Designing an antibody against a bacterial isomerase

The target is 5-carboxymethyl-2-hydroxymuconate isomerase from Vibrionaceae. The site consists of two helices and their neighbouring loops, where hydrophobic side chains lie among acidic and polar ones.

Target sequence: MPNLVMEYSDALEGRLNIHSVLQDMHQIMIDSELFECNSIRSRTLRTHLWLIGESEDQHNFIHVSIELLEGRNNEQKKALSESIFQLLVDQASWVGSLSVNVREMDKECFHKQCNL

Starting antibody Fv: VH: QVQLQQSDAELVKPGASVKISCKASGYDFEFSIIHWVKQKPEQGLEWIGYIWIAFDVRKYNEKFKGKATLTADKSSSTAYMQLNSLTSEDSAVYFCKMGTSLYWGQGTTLTVSS VL: DIVMTQSQKFMSTSLGNRVSVTCKASQNINERIAWFQQKPGQSPKTLIYSAYIRVSGVPDRFTGSGSGTDFTLTINNVQSEDLAEYFCQQDSLSRQTFGGGTKLEIK

Predicted complex (target, then binder):
């Protein structure tokens, strides 16, 4: 059930291969071996209007949120977030704001159906 | 500045093993993917496999399973590839390559000769 | 495996000309292609990734284009230092596959 969501400022379109970056992040989720492969969900959220600090409107951002079920330790979560972050630095270091966050979900509050 | 420094050329006998190193600098080695690639003249490039140190994960091209073993030492920022049971078909230049950054090591020439 | 095919093994051109190196993938690769240059006796140097993004420090006379299965590296205003072999590569984090290379000779 891990959900990876890449939020990004839409001015990045045409300057960064958004689809390729998402595919690479999805592969990192697979390679982490923390999840059953068919359970991993990755998507983008395109952002039309954004503000970053007090700076000029020329700055762009990428923010990756990963939700996963409780049960992973902090070392595992850190390895995941830092590996995703390194990918962003490798491919998009010129983007003004890059961030990655990992959050746990309560097992009792999570439900899914899979017909894959 | 990212740099990948590989170990020196090797001349070895058939049947032996060799361990090629790739030391990274200017980069966070632990949280990146390290690929290994074989190049023979006129035969092109072949992907051998990769290692993720952070996940303790290794993936191999089926052709190289049993031939190559990938390891790493986080404290020295060094990845290693061991090649076993060497034959003349293993004579090639071997490269390490940092994943998404697309940085290449300088290559290590291996000559297997009786 | 995704097969990367560079149909021209050898190309000749003159200084100042424009040359195009082509690469075909056996299936749609979503622009996940890199181009690298290898000069004789030297390590590879990546020029382009994600089909069209130049690596920092690569001259702007190198451009990448294409989509789906058909991709091109274009070298404008060819210089003497461009004498090299050029390879395409299907560039995913996982399995990587390579074109056979195209040797560029400058008359």
């Amino acid at each position: 059930m891990p959900n990876l969501v890449m939020e990004y400022s839409d001015a990045l379109e045409g300057r960064l291969n958004i689809h390729s970056v998402l595919q690479d992040m999805h592969q990192i989720m697979i390679d982490s071996e923390l999840f059953e492969c068919n359970s991993i969900r990755s998507r983008t959220l395109r952002t039309h209007l954004w503000l970053i600090g007090e700076s000029e409107d020329q700055h762009n951002f990428i923010h990756v949120s990963i939700e996963l079920l409780e049960g992973r330790n902090n070392e595992q979560k850190k390895a995941l977030s830092e590996s995703i972050f390194q990918l962003l630095v490798d491919q998009a270091s010129w983007v003004g704001s890059l961030s990655v966050n990992v959050r746990e979900m309560d097992k009792e509050c999570f439900h899914k159906q899979c017909n894959l | 500045q990212v740099q990948l420094q590989q170990s020196d050329a090797e001349l070895v006998k058939p049947g032996a093993s060799v361990k090629i190193s790739c030391k990274a600098s200017g980069y966070d080695f632990e949280f990146s993917i390290i690929h290994w690639v074989k190049q023979k003249p006129e035969q092109g490039l072949e992907w051998i496999g990769y290692i993720w140190i952070a996940f303790d994960v290794r993936k191999y091209n089926e052709k190289f399973k049993g031939k190559a073993t990938l390891t790493a030492d986080k404290s020295s920022s060094t990845a290693y590839m061991q090649l076993n049971s060497l034959t003349s078909e293993d004579s090639a230049v071997y490269f390490c390559k940092m994943g998404t950054s697309l940085y290449w090591g300088q290559g290590t020439t291996l000559t297997v000769s009786s | 495996d995704i097969v990367m095919t560079q149909s021209q093994k050898f190309m000749s051109t003159s200084l100042g000309n424009r040359v195009s190196v082509t690469c075909k993938a056996s299936q749609n690769i979503n622009e996940r292609i890199a181009w690298f240059q290898q000069k004789p006796g030297q390590s590879p140097k990546t020029l382009i990734y994600s089909a069209y993004i130049r690596v920092s420090g690569v001259p702007d006379r190198f451009t990448g284009s294409g989509s789906g299965t058909d991709f091109t590296l274009t070298i404008n205003n060819v210089q003497s230092e461009d004498l090299a072999e050029y390879f395409c590569q299907q560039d995913s984090l996982s399995r990587q596959t390579f074109g056979g290379g195209t040797k560029l000779e400058i008359k």

The structures and the effect of every mutation are computed predictions, not measurements. Numbering is sequential along each chain. Residues marked heavy or light belong to the antibody, and all others to the target.

1. The first trial makes heavy I33Y in CDR-H1, where the starting isoleucine has no consistent contact with the target. Predicted binding is stronger, and this design becomes the current lead. The tyrosine rests against Ile28 and Asp31 and hydrogen-bonds to Asp31. Its longer reach probably bridges a gap, offering a ring to the hydrophobic residue and a hydroxyl to the acid.

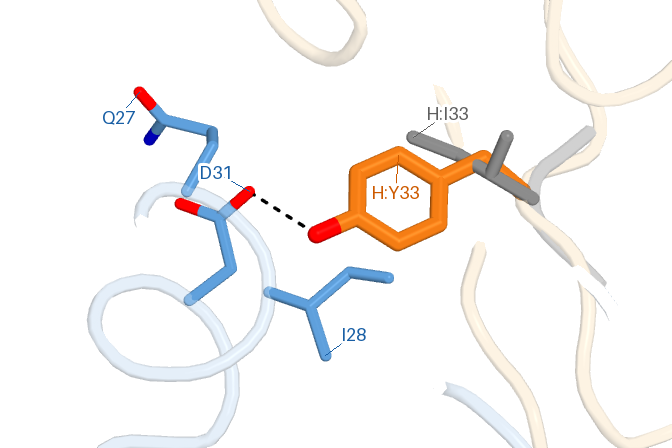
Heavy I33Y, with the old side chain in gray, the new in orange, and target Gln27, Ile28 and Asp31 in blue. These views use one predicted model apiece and draw its polar contacts as dashes; only those that persist from model to model count as bonds in the text.

2. Heavy Y33F + light R32Y removes that hydroxyl and replaces a CDR-L1 arginine that touches Ser20 and Gln23 and forms a salt bridge with Asp24. The result is a large predicted loss. Heavy Phe33 touches only Asp31, without the hydrogen bond, while light Tyr32 hydrogen-bonds to the arginine's former partners. These neutral bonds may not repay the lost charge pair and hydroxyl, though either mutation could dominate.

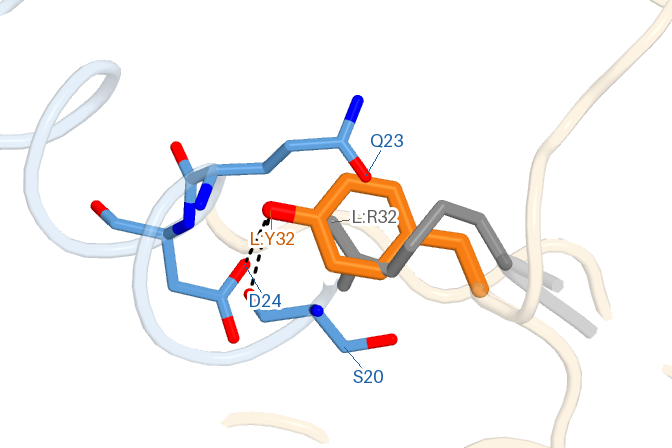
Light R32Y with target Ser20, Gln23 and Asp24.

3. Heavy F31E + light Y49P changes a CDR-H1 ring lying on Ala79, Glu82 and Ser83, and a framework tyrosine against Gln91. The variant scores far below the current lead. It has no reliably modelled pose, so its contacts cannot be read. Glutamate may be repelled by Glu82, and proline may distort the framework.

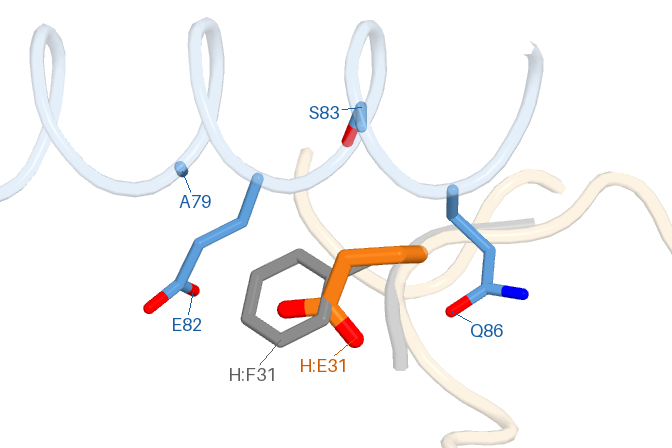
Heavy F31E with target Ala79, Glu82, Ser83 and Gln86.

4. Heavy F31V + light Y49E + light Y52T replaces the same two rings and a CDR-L2 tyrosine that touches Asn17. Predicted binding is much weaker. The valine meets Glu82, Ser83 and Gln86, but neither new light-chain residue holds a contact, and light Ile53 leaves Leu16. Lost light-chain packing is a plausible cause, although no mutation is isolated.

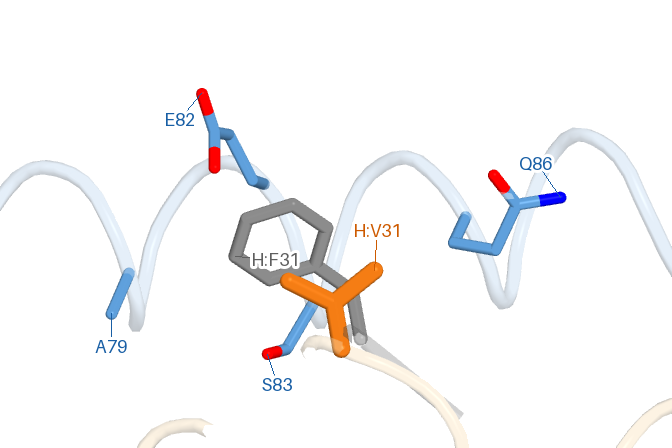
Heavy F31V with target Ala79, Glu82, Ser83 and Gln86.

5. Heavy F31E + heavy W52Q + light S94Y again changes the ring beside Glu82. Heavy Trp52, in CDR-H2, covers Ile28, Asp31 and Ser32 and hydrogen-bonds to Ser83, while light Ser94, in CDR-L3, touches Gln27. The combination is expected to hurt greatly, and its placement on the target is uncertain. The glutamate shared with trial 3 suggests charge repulsion, perhaps compounded by removing two rings.

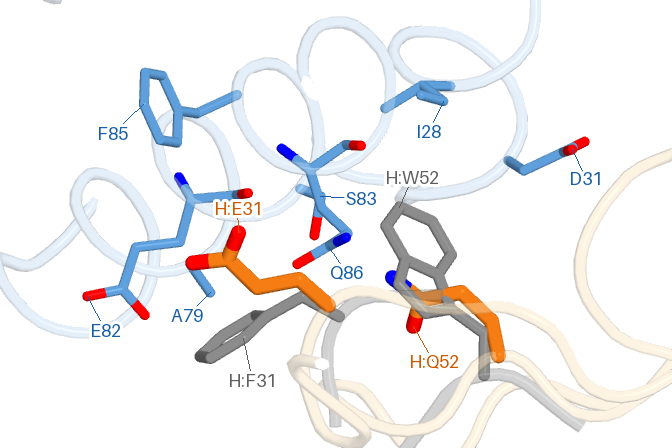
Heavy F31E + heavy W52Q laid onto the earlier design's pose, with target residues including Ile28, Asp31, Glu82 and Ser83.

6. Heavy T100P + light Y52W alters a CDR-H3 threonine against Gln91 and the tyrosine against Asn17. This is a predicted gain, and both mutations join the current lead. The proline keeps the Gln91 contact, the tryptophan spreads across Gly14, Leu16 and Asn17, and light Ile53 now reaches Asn17 too. Broader coverage of the target loop probably helps, though proline may also contribute by stiffening CDR-H3.

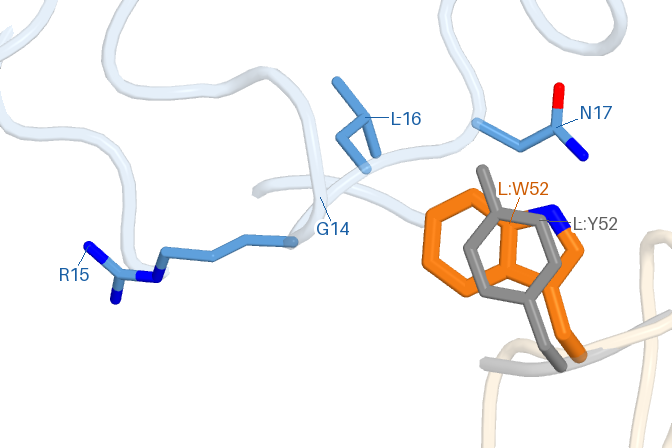
Light Y52W with target Gly14, Arg15, Leu16 and Asn17.

7. Heavy F55Y + heavy L102E changes a CDR-H2 ring set among Ser32, Leu34, Ala79 and Leu80, and a CDR-H3 leucine against Asp90. The pair is predicted to bind far worse. The tyrosine retains the packing and adds hydrogen bonds to the backbone of Gln76 and Leu80, while the glutamate makes no lasting contact. Burying a hydroxyl may cost more than those bonds return, or Asp90 may repel the new acid.

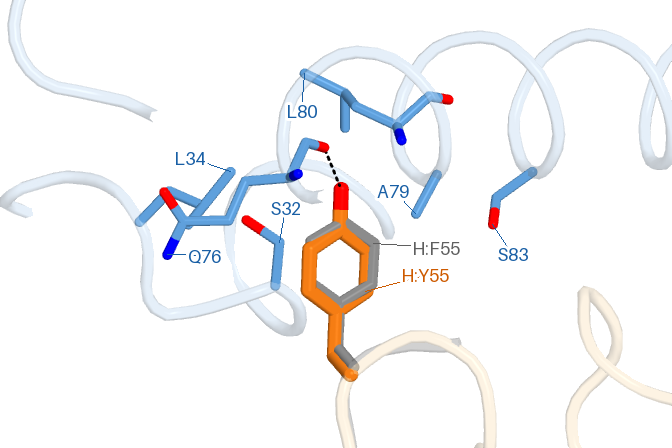
Heavy F55Y with target Ser32, Leu34, Gln76, Ala79, Leu80 and Ser83.

8. Heavy F31Y + heavy W52F + light S94L changes two rings that meet Ser83 and the serine beside Gln27. Predicted binding is about the same. Heavy Tyr31 touches Glu82, Ser83 and Gln86, heavy Phe52 keeps only Ser83, and the leucine loses contact. Heavy Phe55 leaves Leu34 but picks up Ile28, Asp31 and Ser83, which may compensate for its smaller neighbour.

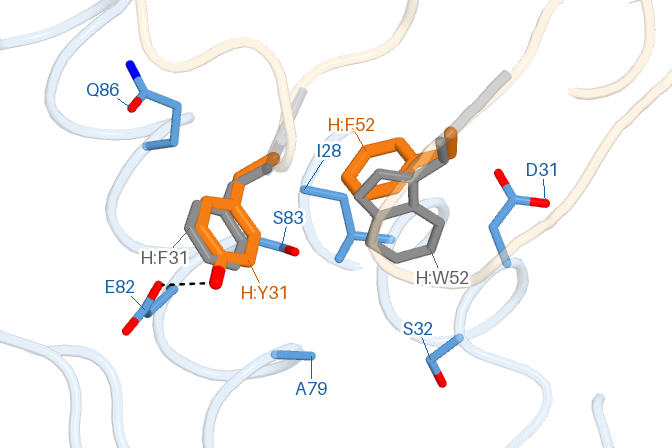
Heavy F31Y + heavy W52F with target residues including Ile28, Asp31, Glu82 and Ser83.

9. Heavy F55L + heavy L102Q + light L93F revisits the positions of trial 7 and changes a CDR-L3 leucine lying on Asp24 and Ile28. It scores about level with the current lead. Heavy Leu55 meets Ser32, Gln76 and Ala79, the glutamine has no stable partner, and light Phe93 only grazes Gln27. This suggests that trial 7 suffered from the added hydroxyl or charge more than from losing the original side chains.

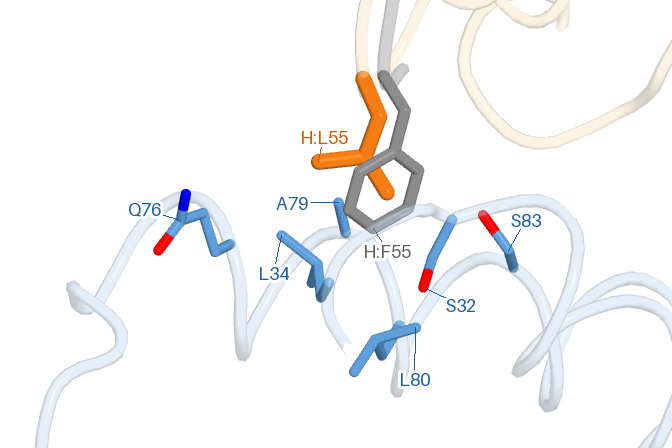
Heavy F55L with target Ser32, Leu34, Gln76, Ala79, Leu80 and Ser83.

10. Heavy F31Y alone adds a hydroxyl to the ring on Ala79, Glu82 and Ser83. Predicted binding is essentially unchanged. The tyrosine touches the same residues and gains no hydrogen bond, so the hydroxyl appears merely tolerated.

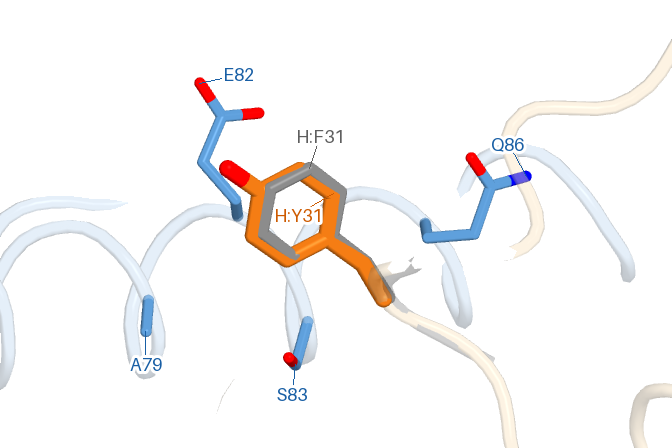
Heavy F31Y with target Ala79, Glu82, Ser83 and Gln86.

11. Light N30E + light L93I replaces a CDR-L1 asparagine against His19 and the leucine on Asp24 and Ile28. There is no clear predicted gain or loss, and the current lead stays. The glutamate trades His19 for a hydrogen bond to Gln23. The isoleucine keeps the leucine's partners, adds Gln27 and makes a backbone hydrogen bond to Asp24. The new contacts apparently offer little net advantage.

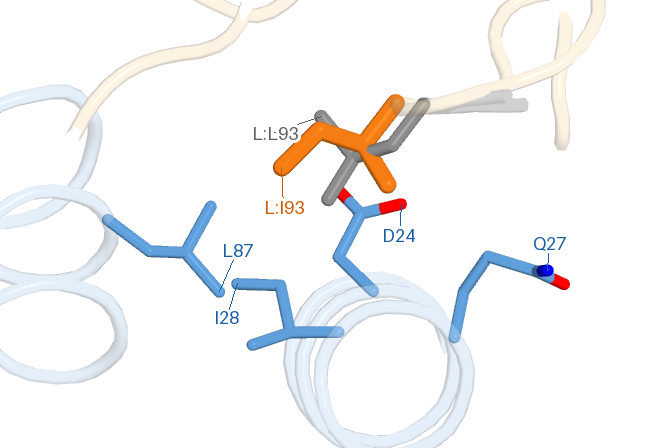
Light L93I with target Asp24, Gln27, Ile28 and Leu87.

12. Heavy Y33W + light I53L + light L93F changes the tyrosine bonded to Asp31, a CDR-L2 isoleucine against Leu16 and Asn17, and the same CDR-L3 leucine. A large predicted loss follows. The tryptophan meets Ile28 and Ser83 but loses Asp31, while both light-chain positions retain their partners. As in trial 2, the missing bond to Asp31 is a suspect, but altered shape at light position 53 may also matter.

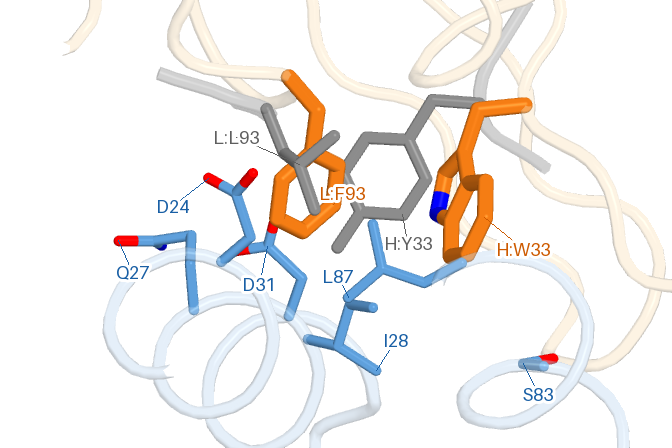
Light L93F + heavy Y33W with target Asp24, Gln27, Ile28, Asp31, Ser83 and Leu87.

13. Heavy A54P replaces a CDR-H2 alanine that just brushes Ala79 and Ser83. Predicted binding is weaker. The proline makes the same faint contacts, but heavy Phe31 loses Ala79 and Ser83, and heavy Tyr50 loses its hydrogen bond to Asp31. The constrained backbone probably displaces these neighbours.

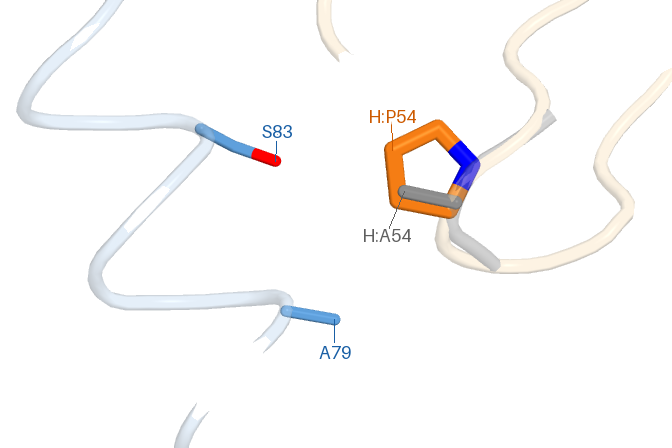
Heavy A54P with target Ala79 and Ser83.

14. Heavy F31K + heavy W52T + light L93N puts polar residues in place of the two rings at Ser83 and the leucine on Asp24 and Ile28. The variant is predicted to bind about as well as the current lead. The lysine lies against Glu82 and Gln86, the threonine touches Asp31, and the asparagine has no persistent contact. Heavy Phe55 again picks up Ile28 and Asp31. That adjustment, with a positive charge near Glu82, may offset the lost packing.

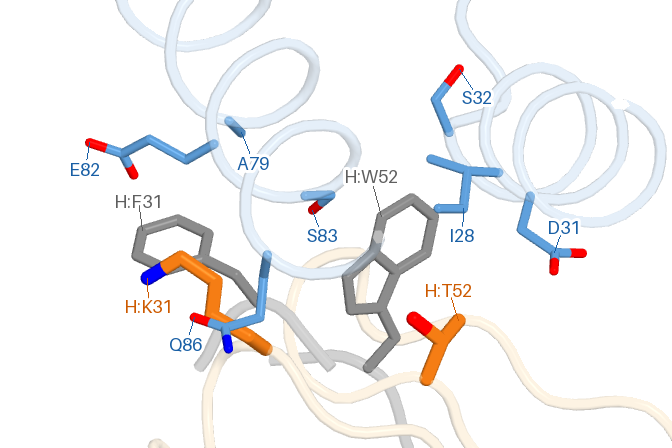
Heavy F31K + heavy W52T with target residues including Ile28, Asp31, Glu82 and Gln86.

15. Heavy F31Y + heavy G99F + light N30Q changes the ring beside Glu82, a CDR-H3 glycine that scarcely reaches Asp90, and the asparagine against His19. It scores above the current lead, and all three mutations are carried forward. Heavy Phe99 packs against Asp24 and Leu87, light Gln30 hydrogen-bonds to Gln23, and heavy Lys59 gains a salt bridge to Glu33. Heavy F31Y keeps the same contacts and was neutral alone, so the gain more likely comes from the new ring spanning both helices, the glutamine, or both.

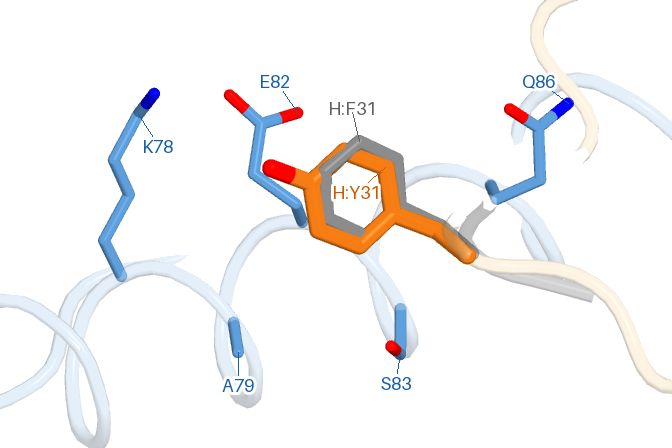
Heavy F31Y with target Lys78, Ala79, Glu82, Ser83 and Gln86.

16. Heavy L102G removes a side chain that, in the current lead, no longer touches the target consistently. The mutation is expected to hurt. Glycine makes no contact either, and the salt bridge from heavy Lys59 to Glu33 disappears. Local contacts do not explain the loss, though a more flexible CDR-H3 might.

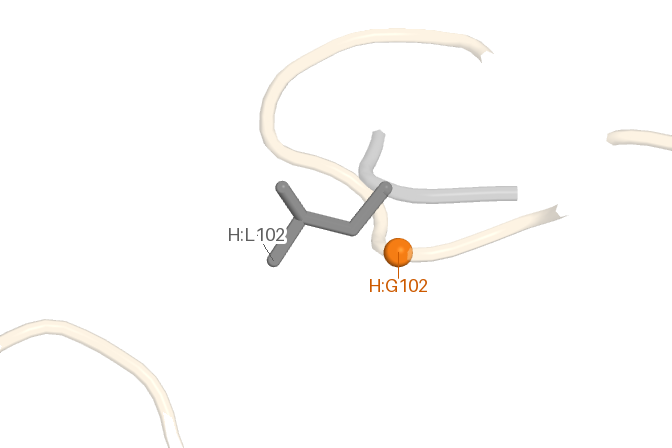
Heavy L102G, with no target residue close enough to be drawn.

17. Light I53F enlarges the side chain against Leu16 and Asn17. Predicted binding is much weaker. The ring keeps both partners, but light Glu31 loses its hydrogen bond to Asn17, light Arg32 loses its bond to the Ser20 backbone, and light Tyr49 leaves Gln91. The extra bulk probably pushes the surrounding light chain out of position.

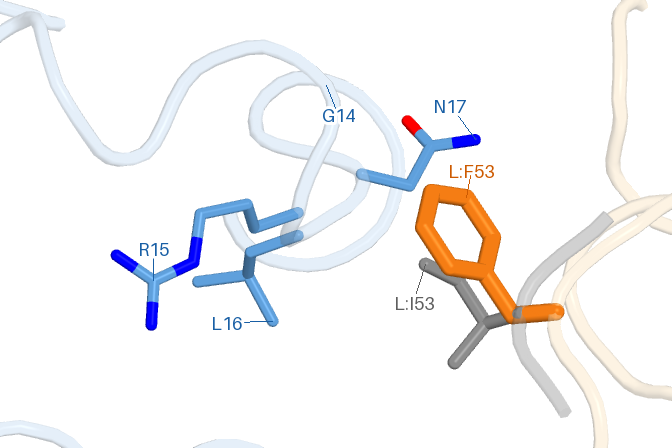
Light I53F with target Gly14, Arg15, Leu16 and Asn17.

The best design overall comes from trial 15 and is predicted to bind far better than the start. It carries heavy F31Y + I33Y + G99F + T100P and light N30Q + Y52W.

Final sequence: VH: QVQLQQSDAELVKPGASVKISCKASGYDFEYSYIHWVKQKPEQGLEWIGYIWIAFDVRKYNEKFKGKATLTADKSSSTAYMQLNSLTSEDSAVYFCKMFPSLYWGQGTTLTVSS VL: DIVMTQSQKFMSTSLGNRVSVTCKASQNIQERIAWFQQKPGQSPKTLIYSAWIRVSGVPDRFTGSGSGTDFTLTINNVQSEDLAEYFCQQDSLSRQTFGGGTKLEIK

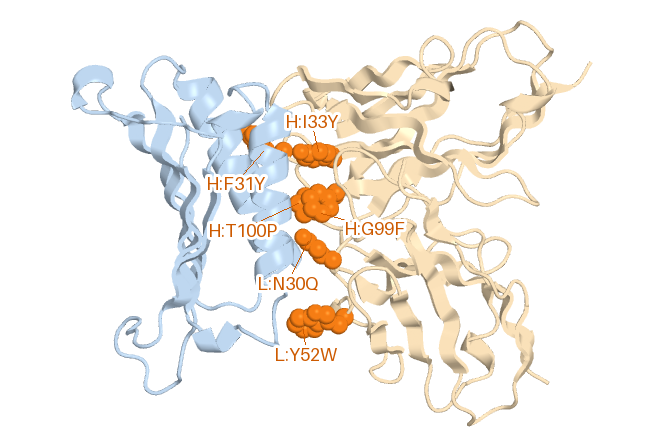
The final complex, with the target in pale blue, the antibody in pale orange, and side chains that differ from the start as orange spheres.

The predictions favor aromatic packing across the two helices, with polar partners for their acidic residues. The clearest case is tyrosine at heavy position 33, which covers Ile28 and hydrogen-bonds to Asp31. Heavy Trp52, Phe55 and Phe99 each span both helices, while heavy Tyr27 and Pro100 meet Gln86 and Asp90. Light Arg32 and heavy Lys59 supply positive charges for Asp24 and Glu33, and light Gln30 bonds to Gln23. At the loop from Gly14 to Asn17, the favored pairing is a broad ring at light position 52 and isoleucine at light position 53. Support for heavy Phe99 and Pro100 and light Gln30 and Trp52 comes only from combined mutations.

Heavy position 31 accepts phenylalanine, tyrosine or, in one combination, lysine, and light position 93 tolerates varied side chains. The predictions disfavor proline at heavy position 54, glycine at heavy position 102 and phenylalanine at light position 53. With less certainty, because the mutations came in groups, they also argue against replacing heavy Tyr33 or light Tyr49, and against placing acidic side chains near Glu82 or Asp90.